An arginine on one of the target's helices stands out at this site, offering a binder both a positive charge and a long stalk to lie against. The target is an NAD-dependent epimerase/dehydratase domain-containing protein from Acetobacteraceae, and the binder is a nanobody. Every structure and binding outcome here is predicted by modelling, and none is measured.

Target: MPDDRYRIRASVMRLPQVHDRAKQGLITPLIETFRQNGTCAYVGDGSNLWPAAHVLDVARLYRLAIEKGATGAAWHAVAEEGVAMRDIVETLGRRLDLPVRPITPDEAAAFFGRLAMFAGFDMRASSALTRQALGWEAVGPGLITDLEQLEVGD

Starting nanobody: QVQLVESGGGSVQAGGSLRLSCAASGRTDNILLMAWFRQAPGKERENVAVIEIITGYTYYAESVKGRFTISRDNAKNTVYLQMNSLKPEDTAVYYCAAVVLDLDEFGFYGINLYWGQGTQVTVSS

Folding the sequences together gives this model.
């Protein structure tokens, strides 16, 4: 294998929802699912949490890692440690002009298809060590703010 | 997903100039950063310059600040390193690198670092 000191490690854990107004990771296929079903849904009470970071905050994190010679370490690019799925889904409902309802875990596979393994999953993450080691501070808009201004055109 | 091809290396006398180019191809719309690194014989590879693709923000290592300029051609997926006032201690293999936001099979973003194969710069006294 090549020398890993020059790799920015993506840990076994996934990055948070990296977002801007046009691009939102798992949110994009979620929107398509909601449009196809004509309704938005969250699983249970929607209290499961998805972490998030604005794409510019992610870029700045990795620039700082390069500057400090720390590209071989695992860094968690998390600006928001957990955004409630219900808040995400209700914001999408308003933006897409679709109804919102809870569904049971048993209904999730039929509703979400491949996304069912994530839709009700609590994916909370922390960047406390990243902030301390690199002096990284997230300054971009939050996920809900970007979703309220979601570009829903072609 | 991303391929990087450097060019512009060569031999030059101290005080001279060279311009390196790095052309990116493949899935280039998710490149967050591009950077130049260099490695002299027997030494660790070190960062020389970084550019944030979206903002245009640049960073330079102290040893090259004021002499080297990183830039991007917005119409091409190409990054340049203009190297002026070259010194023998700038002799190294120069590598282009890209930090790329890749999607996995489940739709999660991950970060990968891609490298070019390098181009030799030799500065003689």
């Amino acid at each position: 294998m090549p020398d890993d000191r020059y790799r920015i490690r993506a840990s076994v854990m996934r990055l948070p929802q990296v977002h801007d107004r046009a691009k939102q990771g798992l949110i994009t296929p979620l929107i398509e699912t909601f449009r196809q079903n004509g309704t938005c849904a969250y699983v249970g009470d929607g209290s499961n949490l998805w972490p998030a970071a604005h794409v510019l905050d992610v870029a700045r994190l990795y620039r700082l890692a390069i500057e400090k010679g720390a590209t071989g370490a695992a860094w968690h690019a998390v600006a928001e440690e957990g955004v409630a799925m219900r808040d995400i889904v209700e914001t999408l409902g308003r933006r897409l002009d679709l109804p919102v309802r809870p569904i049971t875990p048993d209904e999730a596979a039929a509703f979400f298809g491949r996304l069912a393994m994530f839709a009700g999953f609590d994916m909370r993450a922390s960047s406390a060590l990243t902030r301390q080691a690199l002096g990284w501070e997230a300054v971009g808009p939050g996920l809900i703010t970007d979703l309220e201004q979601l570009e829903v055109g072609d | 997903q991303v391929q990087l091809v450097e060019s512009g290396g060569g031999s030059v006398q101290a005080g001279g100039s060279l311009r390196l180019s790095c052309a990116a191809s493949g899935r280039t719309d998710n490149i967050l950063l591009m950077a130049w690194f260099r490695q002299a014989p027997g030494k660790e590879r070190e960062n020389v310059a970084v550019i944030e693709i979206i903002t245009g923000y640049t960073y330079y290592a102290e040893s090259v600040k004021g002499r080297f300029t990183i830039s991007r051609d917005n119409a091409k997926n190409t990054v340049y390193l203009q190297m002026n006032s070259l010194k023998p201690e700038d002799t190294a293999v120069y590598y282009c690198a890209a930090v790329v936001l890749d999607l996995d099979e489940f739709g999660f973003y991950g970060i990968n670092l891609y490298w070019g194969q390098g181009t030799q710069v030799t500065v003689s006294s």

Numbering runs sequentially along each chain, without an antibody scheme. The arginine is the target's Arg63, which forms a salt bridge with binder Glu52 in CDR2. All substitutions are in the binder, and the starting nanobody is the first lead.

Q: True or false: the variant with Tyr109→Gln and Gly110→Tyr, in CDR3, is predicted to bind less tightly than the current lead.

A: False; it is predicted to bind more tightly and becomes the lead. Gln109 keeps the tyrosine's contacts with target Val18 and Gly25, reaches Leu15, and hydrogen-bonds to the Val18 backbone. Tyr110 only grazes target Leu15, while binder Asp29 gains a salt bridge to target Lys23. An amide plausibly suits the exposed strand backbone, though neither substitution is tested alone.

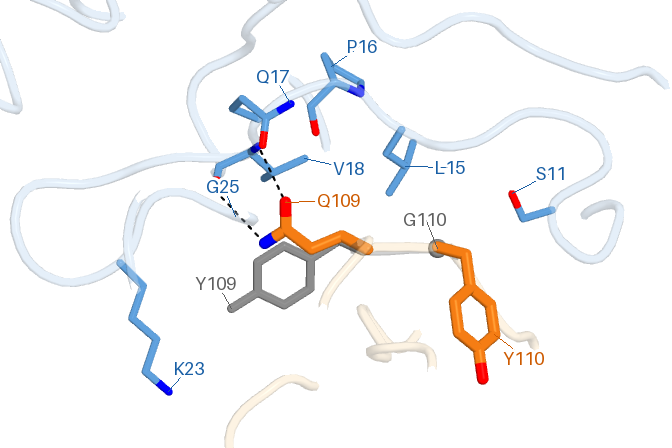
Tyr109→Gln and Gly110→Tyr near target Leu15, Val18 and Gly25, with old side chains gray, new ones orange and target residues blue. Throughout, dashed lines are the polar contacts of just the one model drawn; the text goes by what most predictions agree on, which may be fewer bonds.

Q: Imagine the current lead with Leu33→Ala in CDR1 and Tyr57→Thr in CDR2. How would its predicted affinity compare?

A: Far lower, and the model cannot place the variant reliably. In the lead, Leu33 lies against target Ala59, Tyr62 and Arg63, and Tyr57 against Arg63. Shrinking both probably strips nonpolar cover from this helix.

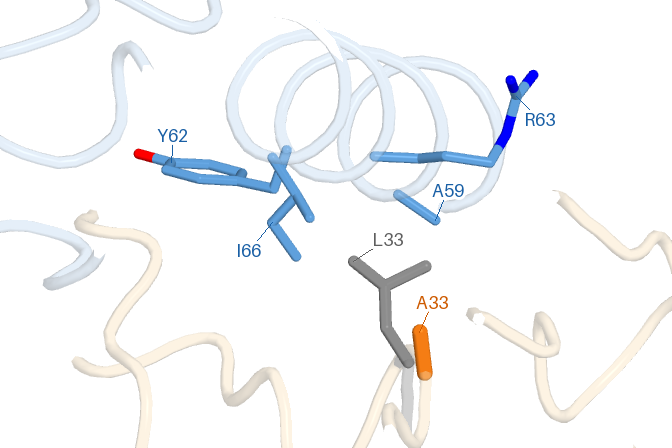
Leu33→Ala laid onto the earlier design's pose, beside target Ala59, Tyr62, Arg63 and Ile66.

Q: Where does the variant with Leu32→Tyr in CDR1 and Gln109→Ile land relative to the current lead?

A: Far below it in predicted binding, with no trustworthy docked arrangement. Tyrosine may be too bulky where Leu32 meets target Ala59, and isoleucine's side chain cannot make Gln109's hydrogen bond to target Val18. Either could be responsible.

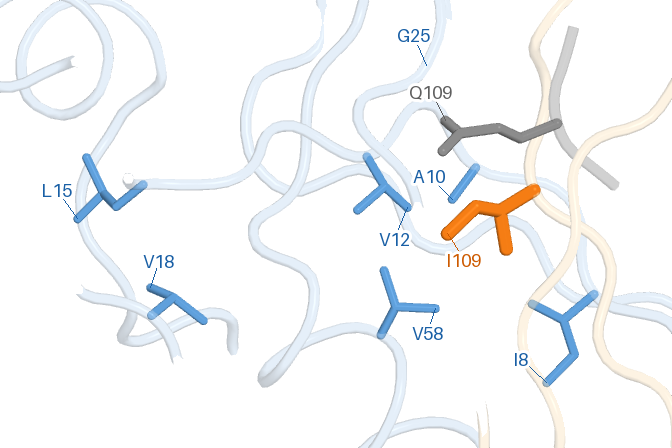
Gln109→Ile with target Leu15, Val18 and Gly25.

Q: True or false: Leu101→Phe with Phe108→Leu, both in CDR3, weakens predicted binding.

A: True. Phe101 touches target Val18 just as leucine does, so the ring finds no new partner. Leu108 keeps target Leu26 and Phe118 but loses Arg14. Either poorer fit could contribute.

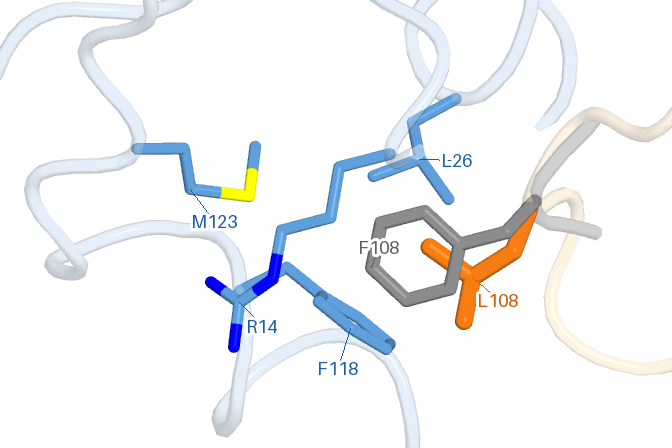
Phe108→Leu with target Arg14, Leu26 and Phe118.

Q: Suppose the current lead takes Phe106→Leu and Phe108→Ile in CDR3. What happens to predicted affinity?

A: It is roughly unchanged, and the lead stays. Phe106 only brushes target Leu26 and Phe118, whereas Leu106 settles against Arg114 and Phe118. Ile108 retains target Phe118 but gives up Arg14 and Leu26, so gain and loss may cancel.

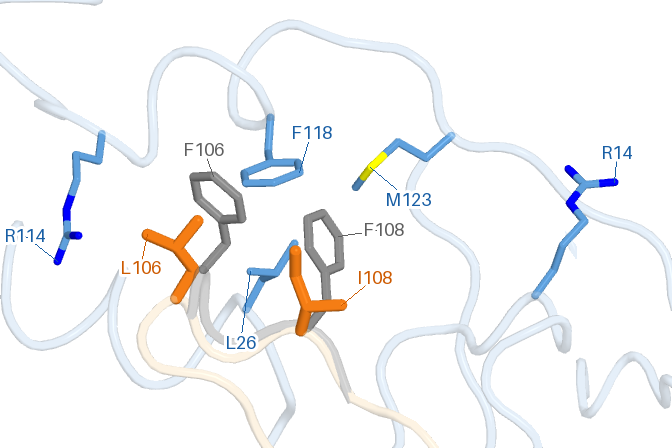
Phe106→Leu and Phe108→Ile with target Leu26, Arg114 and Phe118.

Q: Where does the CDR3 variant with Ile111→Trp and Asn112→Met land?

A: Below the lead in predicted binding. Trp111 keeps target Leu15 and Tyr62, trades Ile8 for Ala77, and hydrogen-bonds to Tyr62. Position 112 makes no lasting contact either way. The contacts do not explain the drop, though a large, rigid ring may fit awkwardly.

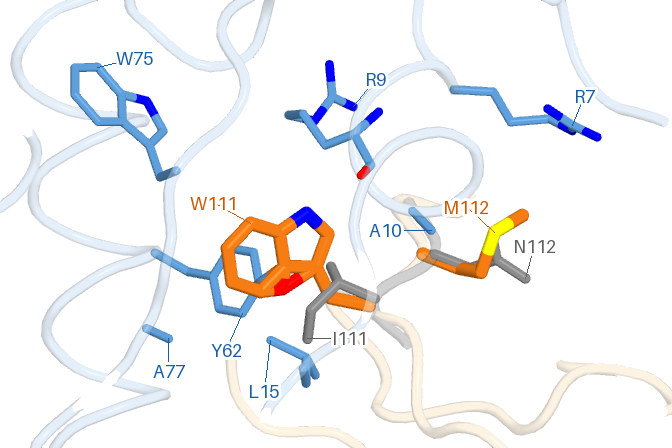
Ile111→Trp and Asn112→Met near target Leu15, Tyr62 and Ala77.

Q: True or false: Phe108→Met with Tyr110→Pro is expected to bind less tightly than the current lead.

A: True. Met108 keeps only target Phe118, and Pro110 skims Ser11 and Leu15. The binder shifts, separating its Leu33 from target Ala59 and its Gln109 from close packing with target Val18. Proline's constrained backbone may be reshaping the loop.

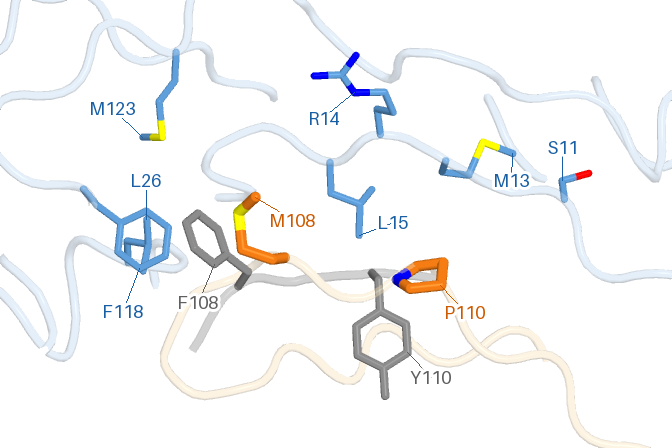
Phe108→Met and Tyr110→Pro near target Ser11, Leu15 and Phe118.

Q: Imagine Val100→Thr and Leu113→Ile in CDR3. How would predicted affinity compare?

A: It is comparable, so neither is kept. Position 100 stays off the target, and position 113 swaps target Ile8 for Thr71. Binder Val99 also loses target Tyr62, but these conservative changes appear to matter little overall.

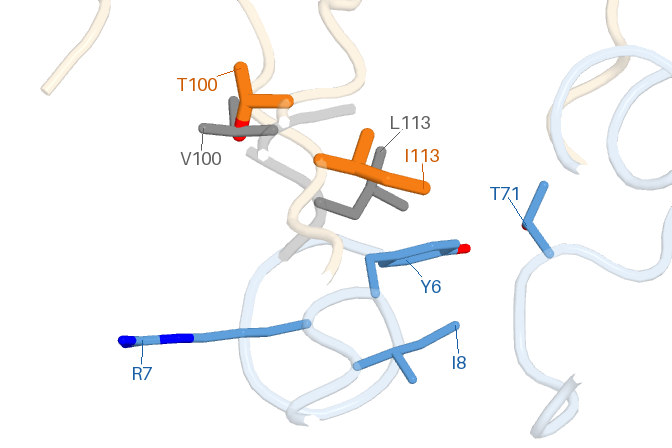
Val100→Thr and Leu113→Ile near target Ile8 and Thr71.

Q: Where does the variant with Phe108→Ala and Ile111→Asn land?

A: On par in predicted binding, leaving the lead in place. Ala108 still touches target Arg14 and Leu26 but loses Phe118. Asn111 replaces nonpolar contact with target Ile8 and Leu15 by hydrogen bonds to the Ile8 backbone and Tyr62. These bonds may compensate, and a ring at 108 appears dispensable.

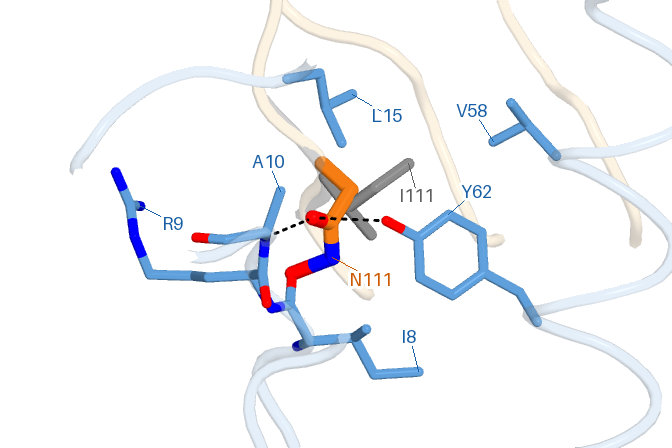
Ile111→Asn with target Ile8, Leu15 and Tyr62.

Q: True or false: Phe108→Val with Leu113→Arg lowers predicted affinity.

A: False; predicted affinity rises, and this is the new lead. Val108 holds target Leu26 and Phe118 while releasing Arg14. Position 113 leaves target Ile8, and its arginine lies along Tyr62 and hydrogen-bonds to it. The binder shifts, bringing its Leu33 to target Ile66 and its Phe106 to target Arg114. The gain could come from either substitution or the repositioning they share.

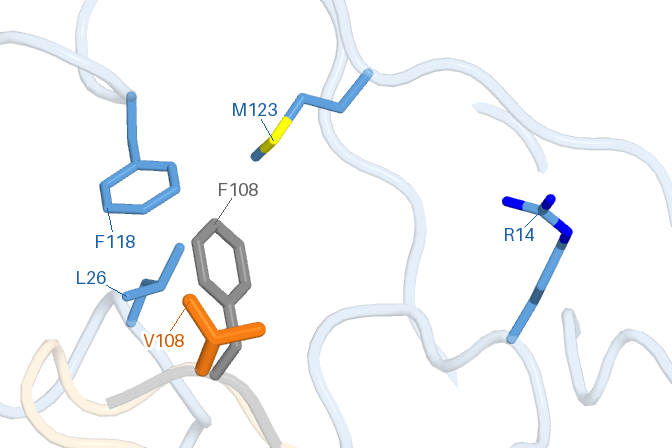
Phe108→Val with target Arg14, Leu26 and Phe118.

Q: Picture the current lead with Leu101→Met and Tyr110→Ile. How would predicted affinity compare?

A: It is lower. Met101 adds target Leu15 to its Val18 contact, and Ile110, like tyrosine, only grazes Leu15. However, binder Leu33 loses target Ile66 and binder Phe106 loses target Arg114, suggesting a local gain that unsettles the wider fit.

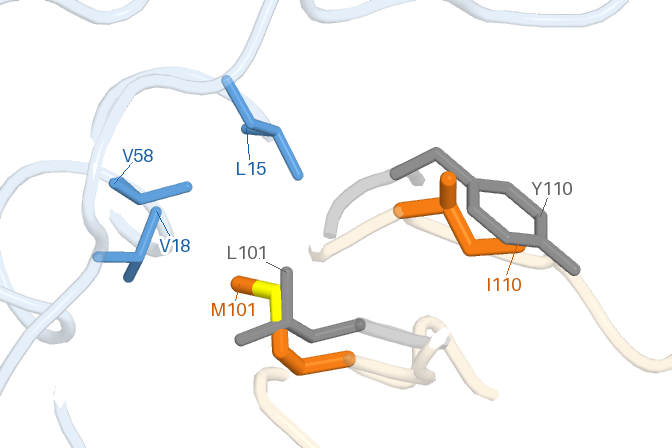
Leu101→Met and Tyr110→Ile with target Leu15 and Val18.

Q: Where does the CDR3 variant with Leu103→Glu and Phe106→Leu land?

A: Above the lead in predicted binding, so it takes over. Leu103 has no steady partner, but Glu103 forms a salt bridge with target Lys23. Leu106 keeps target Arg114 and exchanges Met117 and Phe118 for Leu115. Binder Glu105 also pairs with target Arg114, and binder Gly107 makes a backbone hydrogen bond with target Leu26. Matched charges and a better-seated loop probably both help.

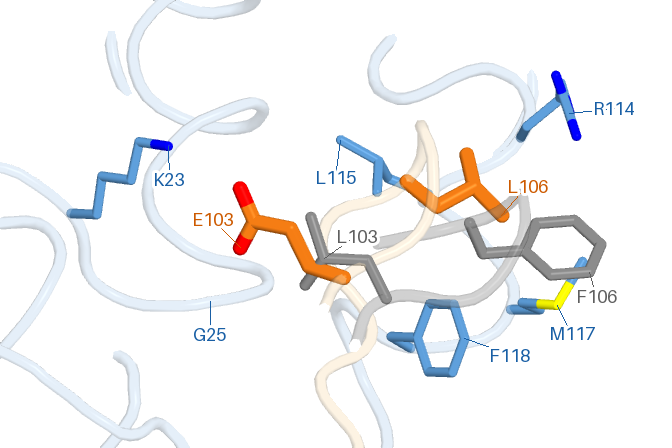
Leu103→Glu and Phe106→Leu with target Lys23, Arg114 and Leu115.

Q: True or false: Asn30→Asp in CDR1 with Thr55→Asn in CDR2 weakens predicted binding.

A: False; it is roughly equal, and the lead stays. Position 30 goes from no steady contact to a salt bridge with target Lys23, while Asn55 touches target Leu56 as threonine does. With binder Glu103 already serving that lysine, another acid may add little.

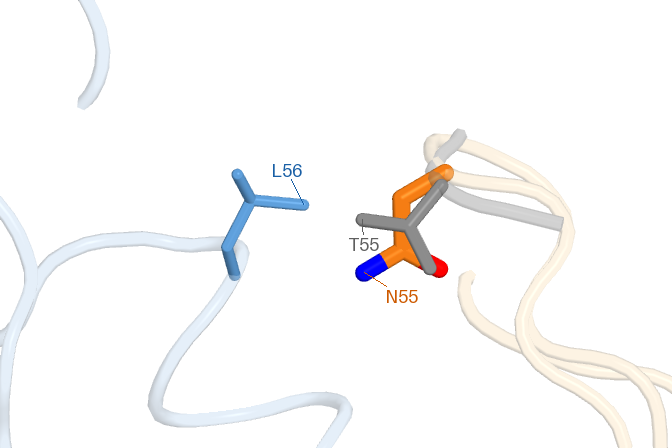
Thr55→Asn with target Leu56.

Q: Imagine Tyr57→Lys and Thr58→Pro in CDR2. How would predicted affinity compare?

A: It is about the same, so neither is kept. Lys57 abandons the tyrosine's contact with target Arg63, and position 58 stays clear of the target. Binder Tyr59 gains a hydrogen bond to Arg63, perhaps compensating. This tolerance hints that Leu33→Ala drives the earlier collapse with Tyr57→Thr, without proving it.

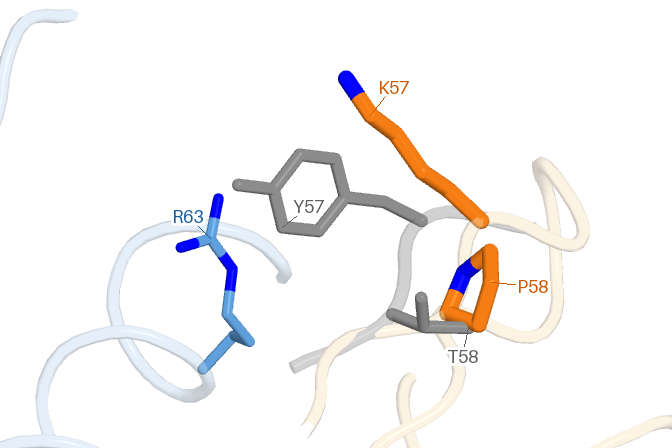
Tyr57→Lys and Thr58→Pro near target Arg63.

Q: Where does the variant with Val100→Thr and Ile111→Met land?

A: Above the lead in predicted binding, and both are kept. Met111 retains isoleucine's contacts with target Leu15 and Tyr62 and extends to Met13 and Val58, while binder Leu32 gains target Val55. Thr100 stays off the target, so methionine's flexible reach is the likelier cause, although it is not isolated.

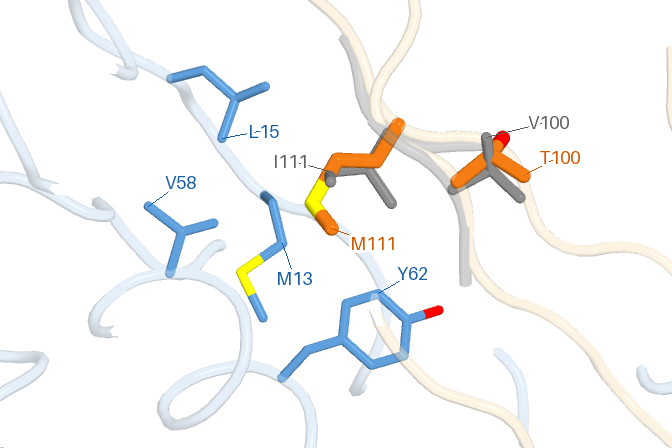
Val100→Thr and Ile111→Met near target Met13, Leu15, Val58 and Tyr62.

This variant is the best overall, with a confidently modelled interface and far stronger predicted binding than the start. It carries Thr100, Glu103, Leu106, Val108, Gln109, Tyr110, Met111 and Arg113, all in CDR3.

Final nanobody: QVQLVESGGGSVQAGGSLRLSCAASGRTDNILLMAWFRQAPGKERENVAVIEIITGYTYYAESVKGRFTISRDNAKNTVYLQMNSLKPEDTAVYYCAAVTLDEDELGVQYMNRYWGQGTQVTVSS

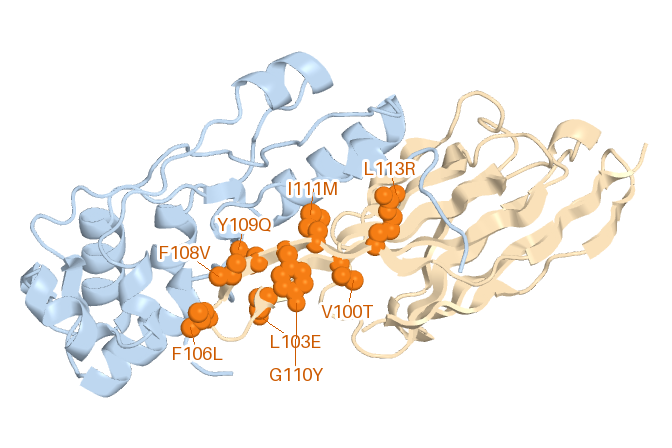
The whole final complex, with the target pale blue, the binder pale orange and side chains that differ from the start as orange spheres.

The predictions favor a binder that covers the target's helix from Ala59 to Ile66 with Leu32, Leu33 and Val50, and pairs Glu52 with target Arg63. In CDR3 they favor acids at 103 and 105 facing target Lys23 and Arg114, an amide at 109 for the target's Val18 backbone, and a flexible nonpolar chain at 111 between target Leu15 and Tyr62. Modest aliphatic side chains suit 101, 106 and 108. Arg113 arrives with a predicted gain but has no steady contact in the final model.

Because substitutions come in pairs, the cautions are inferences. The predictions argue most strongly against the pairs that shrink 33 and 57, or enlarge 32 while removing the amide at 109. They also disfavor variants with rings at 101 or 111 or proline at 110, and show no benefit from a further acid aimed at target Lys23.